Our starting design is a nanobody that sits against the helices of a DUF1311 domain-containing protein from Acinetobacter, making most of its contacts through the CDR2 loop. Every structure and binding outcome here is predicted, and none is measured.

The target: MKKIVLLGICLASSLTFAAGQDTDACNELADLAAAVMQQRQDGVPLETQERIALEFEDESKALYEEIVQASYEQPIYRTDLVKQQSVEKIRKQYFELCMAAEKVH

The starting nanobody: QVQLVESGGGSVQAGGSLRLSCVASGDTFSIHLMGWFRQAPGKEREGVAALFTVSRVTYYADSVKGRFTVSLDNAKNTVYLQMNSLKPEDTALYYCAAIAERLTSSGESVLDDYWGQGTQVTVSA

Computed backbone of the complex, before any changes:
Amino acid sequence: MKKIVLLGICLASSLTFAAGQDTDACNELADLAAAVMQQRQDGVPLETQERIALEFEDESKALYEEIVQASYEQPIYRTDLVKQQSVEKIRKQYFELCMAAEKVH
Amino acid sequence: QVQLVESGGGSVQAGGSLRLSCVASGDTFSIHLMGWFRQAPGKEREGVAALFTVSRVTYYADSVKGRFTVSLDNAKNTVYLQMNSLKPEDTALYYCAAIAERLTSSGESVLDDYWGQGTQVTVSA
């Protein structure tokens, strides 16, 4: 009988590439969008985001800059509830867009 | 609120090229993602290429990488699929698709998908 721990590690390693990886990538993009909007709502200036964008390359940089544009087009909302709603909205939007784009793969 | 019209399909010999066009009209500023799908006889519809309209980041199916190029002309609201080195297995009905933002009656923002009618591409050996 194979040990439960060894079997679980092997299955997770072999399945992550095919089944979970596109969803994981889209969760990561969505979390990035949420983080950028949270920073917008916290009053982080656009210049800070422009400096952070320099740490990304190629397509990742282009997507980061798109998310920054989308976030900074929105106002800084007055209440924590509406701020949190704006963060959750952009997260959902980028998750759905990413999942749609990944269907091309 | 978005209408998509494909054109440019036709018949070509293997190794040839075609360029498909998809003209978007209506609420085109709300479009976030555009792309191409295809369906061959007896097969399920599959993704071919996609493009984010703002960043221009592109996605391709493995079977078409290096042969097909998706691009956007914002001034004409037109997405293109340049198909080079065509093979008989590329024969399919090609659909343009778009994902666009819509405001609900309650003011919520949702994403809807829109599809064209399809244009036939036939590649003979």

Numbering runs sequentially along each chain, with no antibody scheme. The binder's Phe52, Val54, Ser55 and Val57 cover a helical stretch from target Glu59 to Glu66. Its His32, Leu33, Tyr59, Ile99 and Leu111 meet a largely nonpolar strip running through target Leu97, Ala100, Ala101 and Val104. Each round makes three replacements in the running best.

We begin in CDR2 with alanine 50 to tyrosine, serine 55 to alanine and tyrosine 59 to phenylalanine. Ala50 grazes target Val104, Ser55 hydrogen-bonds to target Glu66, and Tyr59 rests on target Ala101 and Val104. For binding, the set is predicted to be highly detrimental. No reliable pose emerges. Losing the serine hydroxyl or crowding position 50 could be responsible, and we keep the starting design.

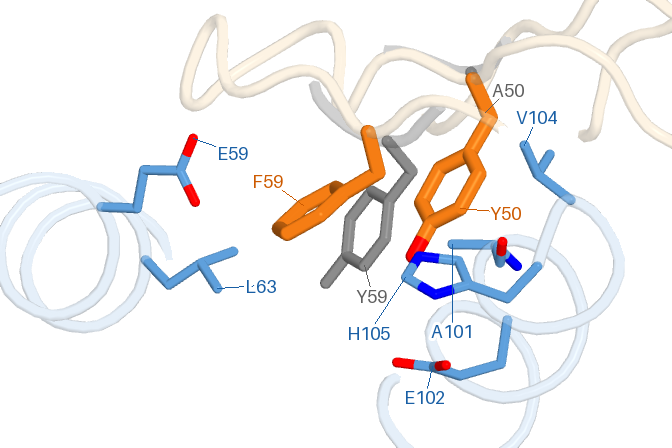
Tyrosine 59 to phenylalanine and alanine 50 to tyrosine are laid onto the earlier pose near target Ala101 and Val104, with old side chains gray, new ones orange and target residues blue. The close-ups each come from a single predicted structure, whose polar contacts are dashed; a bond that most other predictions lack is treated as absent in the text.

Next come histidine 32 to arginine, valine 57 to isoleucine and tyrosine 59 to lysine. His32, in CDR1, lies on target Leu97, Val57 on target Glu59 and Leu63, and Tyr59 on target Ala101 and Val104. Introduce these and what you get is a predicted improvement in binding.

All three keep those contacts. Arg32 adds a salt bridge to target Glu66 and a hydrogen bond to target Tyr94, while Lys59 adds a salt bridge to target Glu102. Elsewhere, the binder's Phe52 loses target Leu63. Long, positive side chains plausibly suit this surface because their stems cover nonpolar residues while their tips reach the acids, though no single replacement can claim the credit. All three are carried forward.

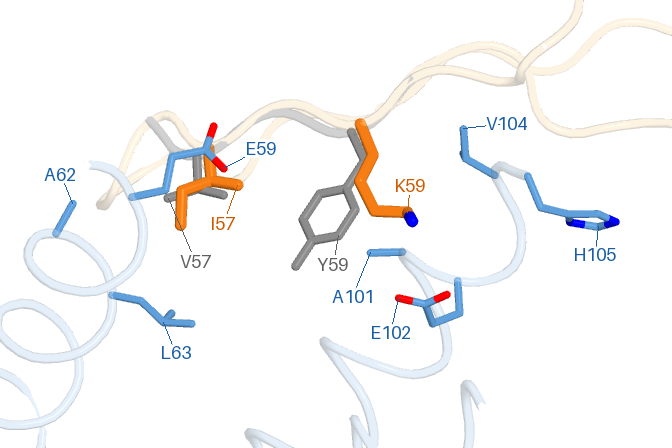
Tyrosine 59 to lysine and valine 57 to isoleucine are shown with target Glu59, Leu63, Ala101, Glu102 and Val104.

Now take isoleucine 57 to leucine, glutamate 101 to threonine and serine 109 to glycine. Ile57 sits on target Glu59 and Leu63, while Glu101 and Ser109, in CDR3, each hydrogen-bond to target Gln93. Applied to this binder, the replacements yield a much looser predicted complex. Leu57 keeps the same neighbours, but Thr101 and Gly109 only brush the glutamine. The two lost hydrogen bonds are the likeliest cost, and the running best stands.

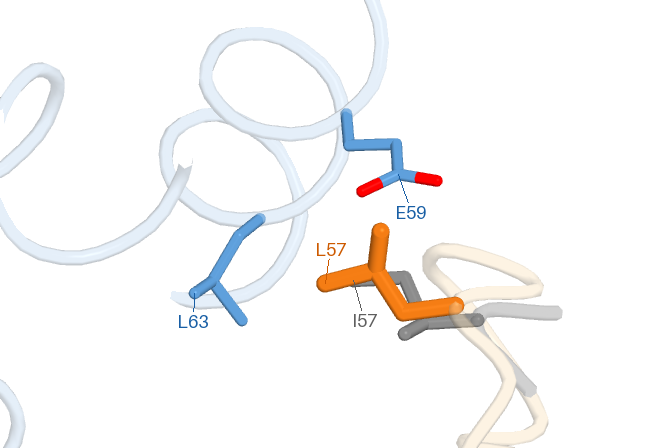
Isoleucine 57 to leucine is shown beside target Glu59 and Leu63.

The next round makes leucine 33 to serine, phenylalanine 52 to tyrosine and serine 55 to tyrosine. Leu33 covers target Ala100 and Ala101, Phe52 touches that same Ala101, and Ser55 lies against target Ala62 and Glu66. When these are applied, modelled contact with the target should weaken sharply. The variant finds no dependable placement. Serine may cover the alanines poorly, and a ring may not fit at position 55.

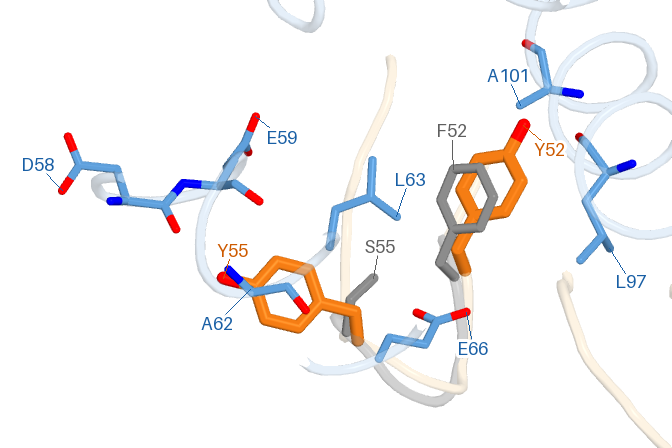
Serine 55 to tyrosine and phenylalanine 52 to tyrosine are laid onto the earlier pose near target Ala62, Leu63, Glu66 and Ala101.

Consider phenylalanine 52 to glutamine, valine 54 to asparagine and glutamate 101 to asparagine. The old residues meet target Ala101, Glu66 and Gln93, respectively. Owing to these replacements, the predicted complex weakens greatly. Its pose is uncertain, so we can only infer that neutral amides fail to make up for the nonpolar contacts and the glutamate's reach.

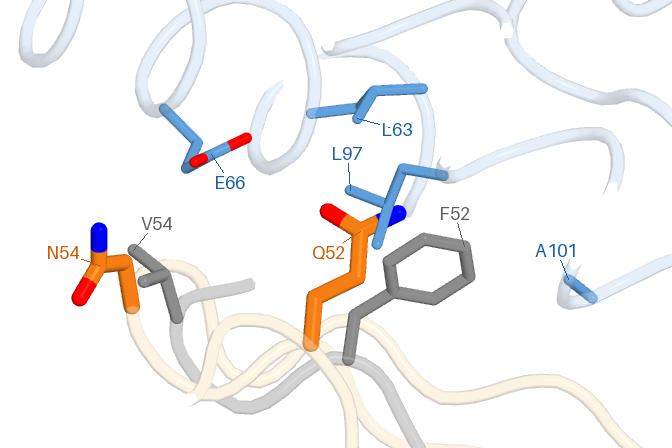
Phenylalanine 52 to glutamine and valine 54 to asparagine are shown with target Leu63, Glu66, Leu97 and Ala101.

We turn to leucine 33 to aspartate, serine 55 to leucine and isoleucine 57 to glycine. Leu33 covers the two target alanines, Ser55 bonds to target Glu66, and Ile57 rests on target Glu59 and Leu63. Of the running best and this variant, the better predicted binder is the running best, by far. The variant cannot be placed with confidence. A charge facing nonpolar residues, a missing hydroxyl and a deleted side chain could each hurt.

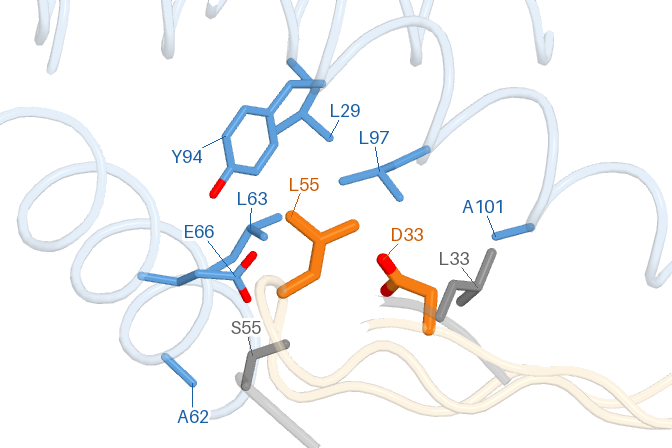
Serine 55 to leucine and leucine 33 to aspartate are laid onto the earlier pose near target Ala62, Glu66, Leu97 and Ala101.

Then we have lysine 59 to tyrosine, glutamate 108 to aspartate and serine 109 to proline. Lys59 pairs with target Glu102, Glu108 has no lasting contact, and Ser109 bonds to target Gln93. As far as binding goes, the combination is predicted to be strongly detrimental, and it gives no trustworthy pose. Tyrosine cannot form the salt bridge, but the starting design sat on the target with tyrosine here, so proline's constraint on CDR3 is also suspect.

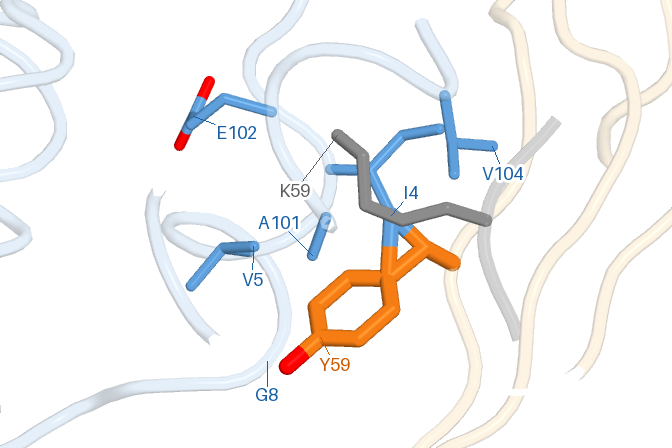
Lysine 59 to tyrosine is shown with target residues including Ala101, Glu102 and Val104.

Next are isoleucine 57 to methionine, serine 109 to alanine and leucine 111 to valine. Ile57 meets target Glu59 and Leu63, Ser109 bonds to target Gln93, and Leu111 spans target Gln93 and Leu97. Introduce these and you get a steep decline in predicted binding. No clear pose remains. Modest as they look, the replacements remove a hydroxyl and shorten a nonpolar side chain on the same loop, which may loosen its hold.

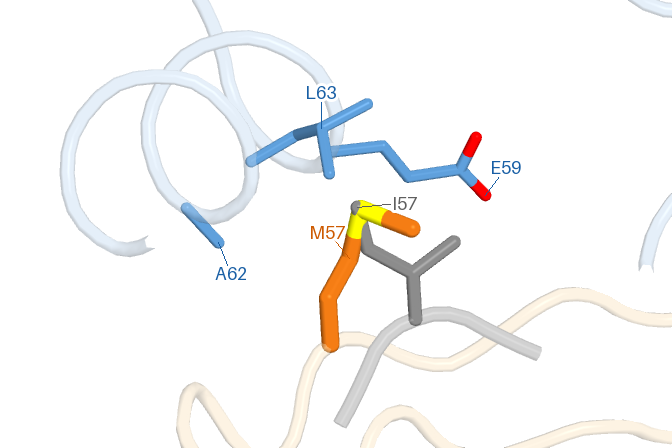
Isoleucine 57 to methionine is shown with target Glu59, Ala62 and Leu63.

Now come alanine 50 to valine, phenylalanine 52 to arginine and aspartate 112 to alanine. Ala50 scarcely reaches target Val104, Phe52 touches target Ala101, and Asp112 has no lasting contact. Applied to this binder, they yield a tighter predicted binder of the target.

Val50 now rests on target Ala101 and Val104. Arg52 lies along target Leu63 and forms a salt bridge with target Glu66, while Ala112 makes no steady contact either. The binder's Lys59 gains a hydrogen bond to the backbone of target Val104 but leaves target Ala101, and its Phe37 and Ile99 lose target Lys103 and Ala100, respectively. Valine probably fills spare room, arginine supplies a complementary charge, and dropping an aspartate may help near an acidic surface. We cannot separate these effects, and all three enter the running best.

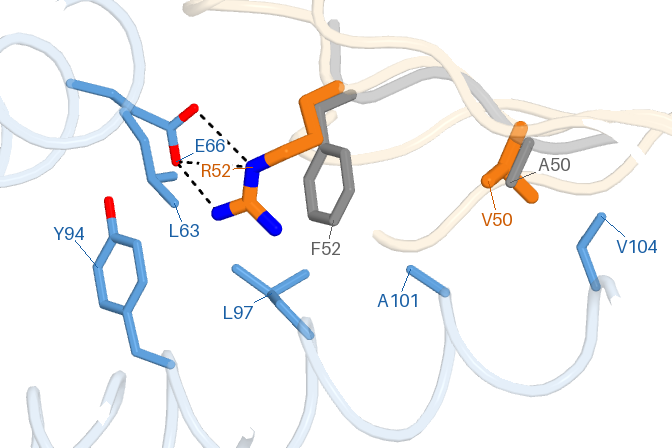
Phenylalanine 52 to arginine and alanine 50 to valine are shown with target Leu63, Glu66, Ala101 and Val104.

From there we try glutamate 108 to aspartate, serine 109 to glutamine and leucine 111 to valine. Glu108 has no stable partner, Ser109 now only skims target Gln93, and Leu111 lies on target Gln93 and Leu97. With these applied, predicted contact should weaken considerably. Asp108 remains unengaged, Gln109 brushes target Lys89 and Gln93, and Val111 trades both its partners for target Glu96. The binder's Glu101 gains packing against target Gln93, but that apparently cannot offset losing the leucine's nonpolar contact.

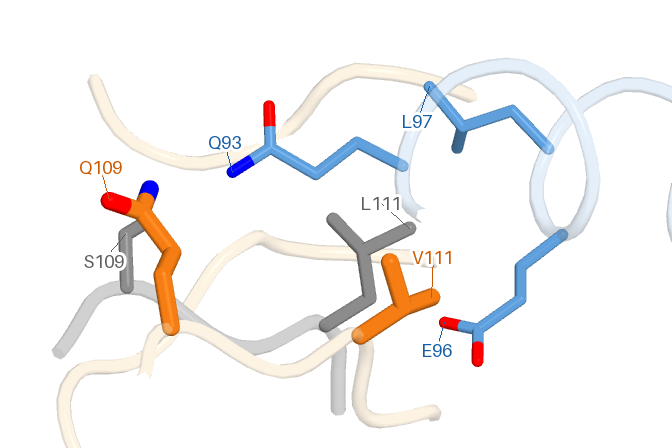
Leucine 111 to valine and serine 109 to glutamine are shown with target Gln93, Glu96 and Leu97.

Take leucine 33 to valine, valine 54 to histidine and lysine 59 to isoleucine. Leu33 covers target Ala100 and Ala101, Val54 leans on target Glu66, and Lys59 bonds to target Glu102 and the Val104 backbone. Owing to these replacements, the modelled complex weakens severely. There is no reliable pose to inspect, but isoleucine can make neither of lysine's polar bonds, and valine may fall short of the alanines.

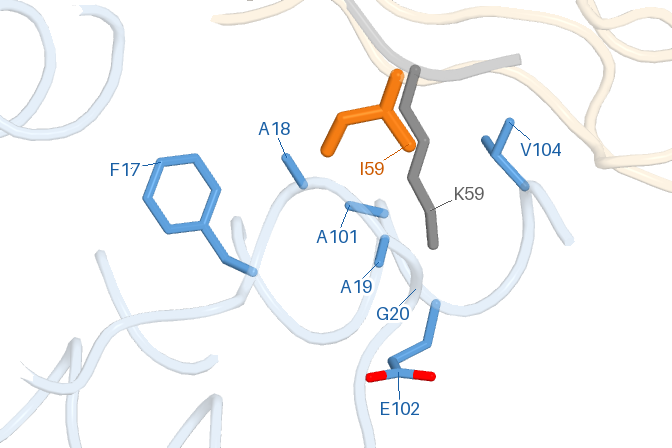
Lysine 59 to isoleucine is shown with target residues including Phe17, Ala101, Glu102 and Val104.

Another round brings leucine 33 to tyrosine, valine 50 to proline and arginine 52 to serine. Leu33 and Val50 share the target's strip from Ala100 to Val104, and Arg52 pairs with target Glu66. Of the two designs, the running best is predicted to bind far better. The variant's placement is uncertain. Serine gives up both reach and charge, while proline may distort the strand leading into CDR2.

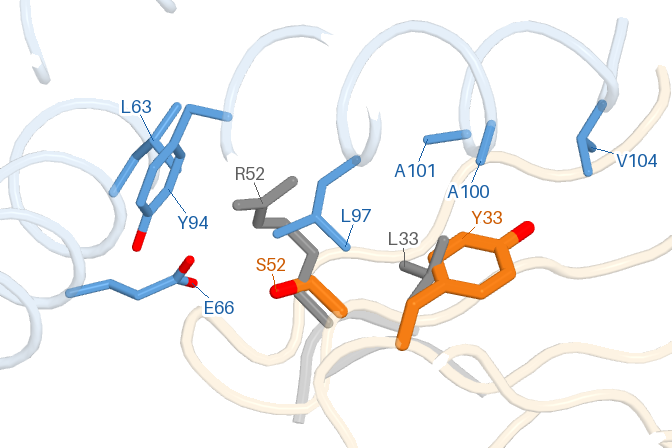
Leucine 33 to tyrosine and arginine 52 to serine are laid onto the earlier pose near target Leu63, Glu66, Ala100 and Ala101.

Next we make leucine 33 to phenylalanine, serine 55 to glycine and leucine 111 to arginine. The leucines cover the target's alanine pair and Leu97, respectively, and Ser55 bonds to target Glu66. For binding, the predicted effect is very detrimental, with no convincing pose. Glycine removes the hydroxyl, the ring may crowd the alanines, and arginine may be a poor substitute on a nonpolar patch.

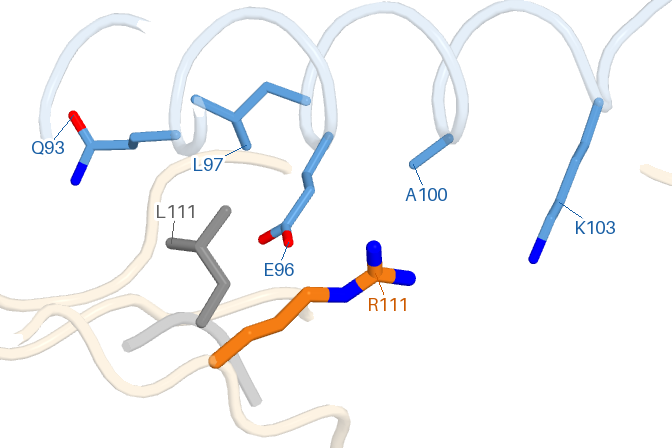
Leucine 111 to arginine is laid onto the earlier pose near target Gln93, Glu96 and Leu97.

Now consider arginine 32 to asparagine, valine 50 to leucine and leucine 111 to proline. In the running best, Arg32 simply lies on target Leu97, as does Leu111, while Val50 meets target Ala101 and Val104. Introduce these and predicted binding declines heavily. The model settles on no firm pose. Shorter side chains probably uncover target Leu97, and leucine may overfill position 50.

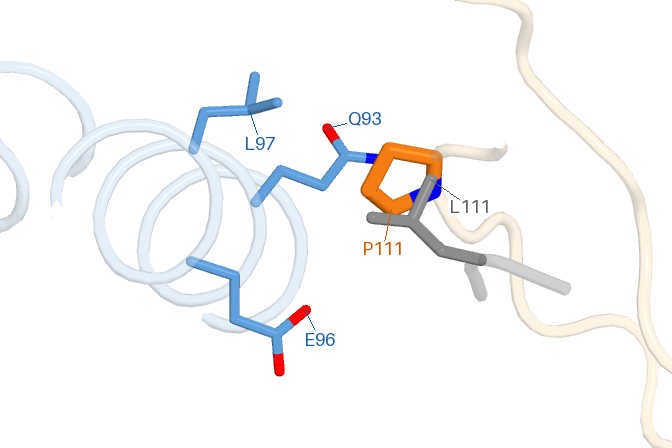
Leucine 111 to proline is shown with target Gln93, Glu96 and Leu97.

Then come arginine 32 to threonine, leucine 33 to tryptophan and isoleucine 99 to leucine. Arg32 and Ile99 both touch target Leu97, and Leu33 covers the nearby target alanines. Applied here, they yield a far looser predicted binder, with no dependable pose. Tryptophan may be too bulky, and the other two may disturb the fit around target Leu97.

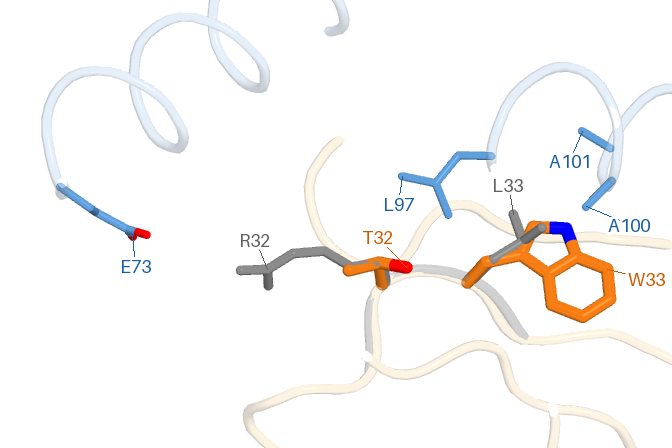
Leucine 33 to tryptophan and arginine 32 to threonine are laid onto the earlier pose near target Leu97, Ala100 and Ala101.

We move to arginine 52 to leucine, isoleucine 57 to alanine and glutamate 101 to leucine. Arg52 pairs with target Glu66, Ile57 covers target Glu59, Ala62 and Leu63, and Glu101 bonds to target Gln93. When these are applied, modelled contact should weaken greatly. Leu52 meets target Phe17 instead, Ala57 only grazes that ring, and Leu101 touches target Gln93 without a hydrogen bond. The binder's Leu33 slips from the alanines to target Leu97, and its Lys59 picks up target Ala101. Losing the polar bonds and the isoleucine's bulk probably lets the interface shift.

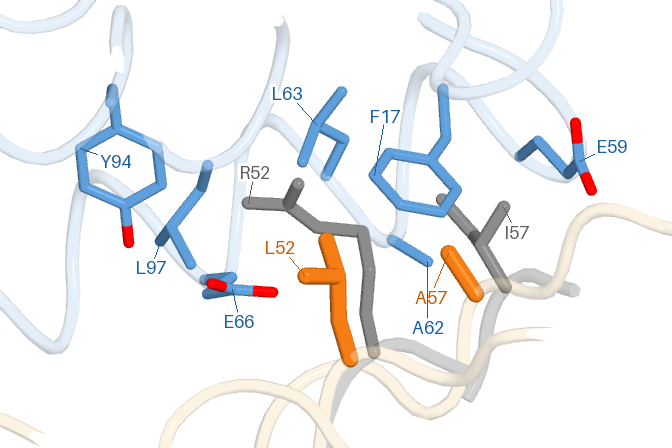
Arginine 52 to leucine and isoleucine 57 to alanine are shown with target Phe17, Glu59, Leu63 and Glu66.

The overall best therefore carries Arg32, Val50, Arg52, Ile57, Lys59 and Ala112. It is predicted to bind far better than the starting design, with a confidently modelled interface.

Its sequence: QVQLVESGGGSVQAGGSLRLSCVASGDTFSIRLMGWFRQAPGKEREGVAVLRTVSRITKYADSVKGRFTVSLDNAKNTVYLQMNSLKPEDTALYYCAAIAERLTSSGESVLADYWGQGTQVTVSA

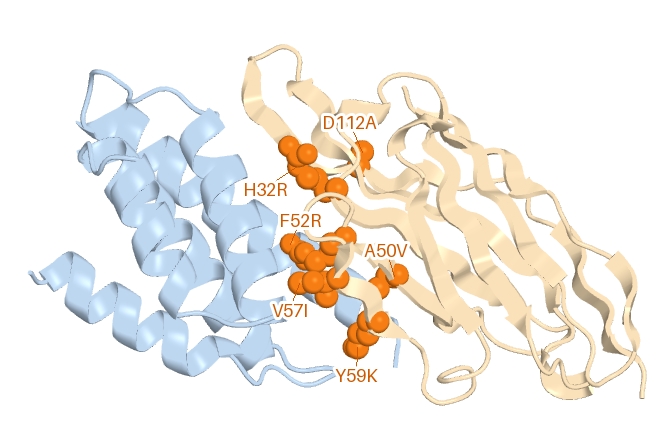
The whole final complex has the target in pale blue, the binder in pale orange and the side chains that differ from the start as orange spheres.

So what does this target want? The predictions favor long, positive side chains at binder positions 52 and 59, paired with target Glu66 and Glu102. They favor a small hydroxyl-bearing residue at 55, bonding to target Glu66 with Val54 alongside, and Glu101 reaching target Gln93. They also favor closely fitted nonpolar contact: Leu33 and Val50 over the target's Ala100, Ala101 and Val104, Ile57 over target Leu63, and Arg32, Ile99 and Leu111 around target Leu97.

They disfavor replacing Leu33 or Ser55, shortening Leu111, removing the positive charges, and putting proline at these contacts. Because replacements always come in threes, each of these preferences is an inference from combinations.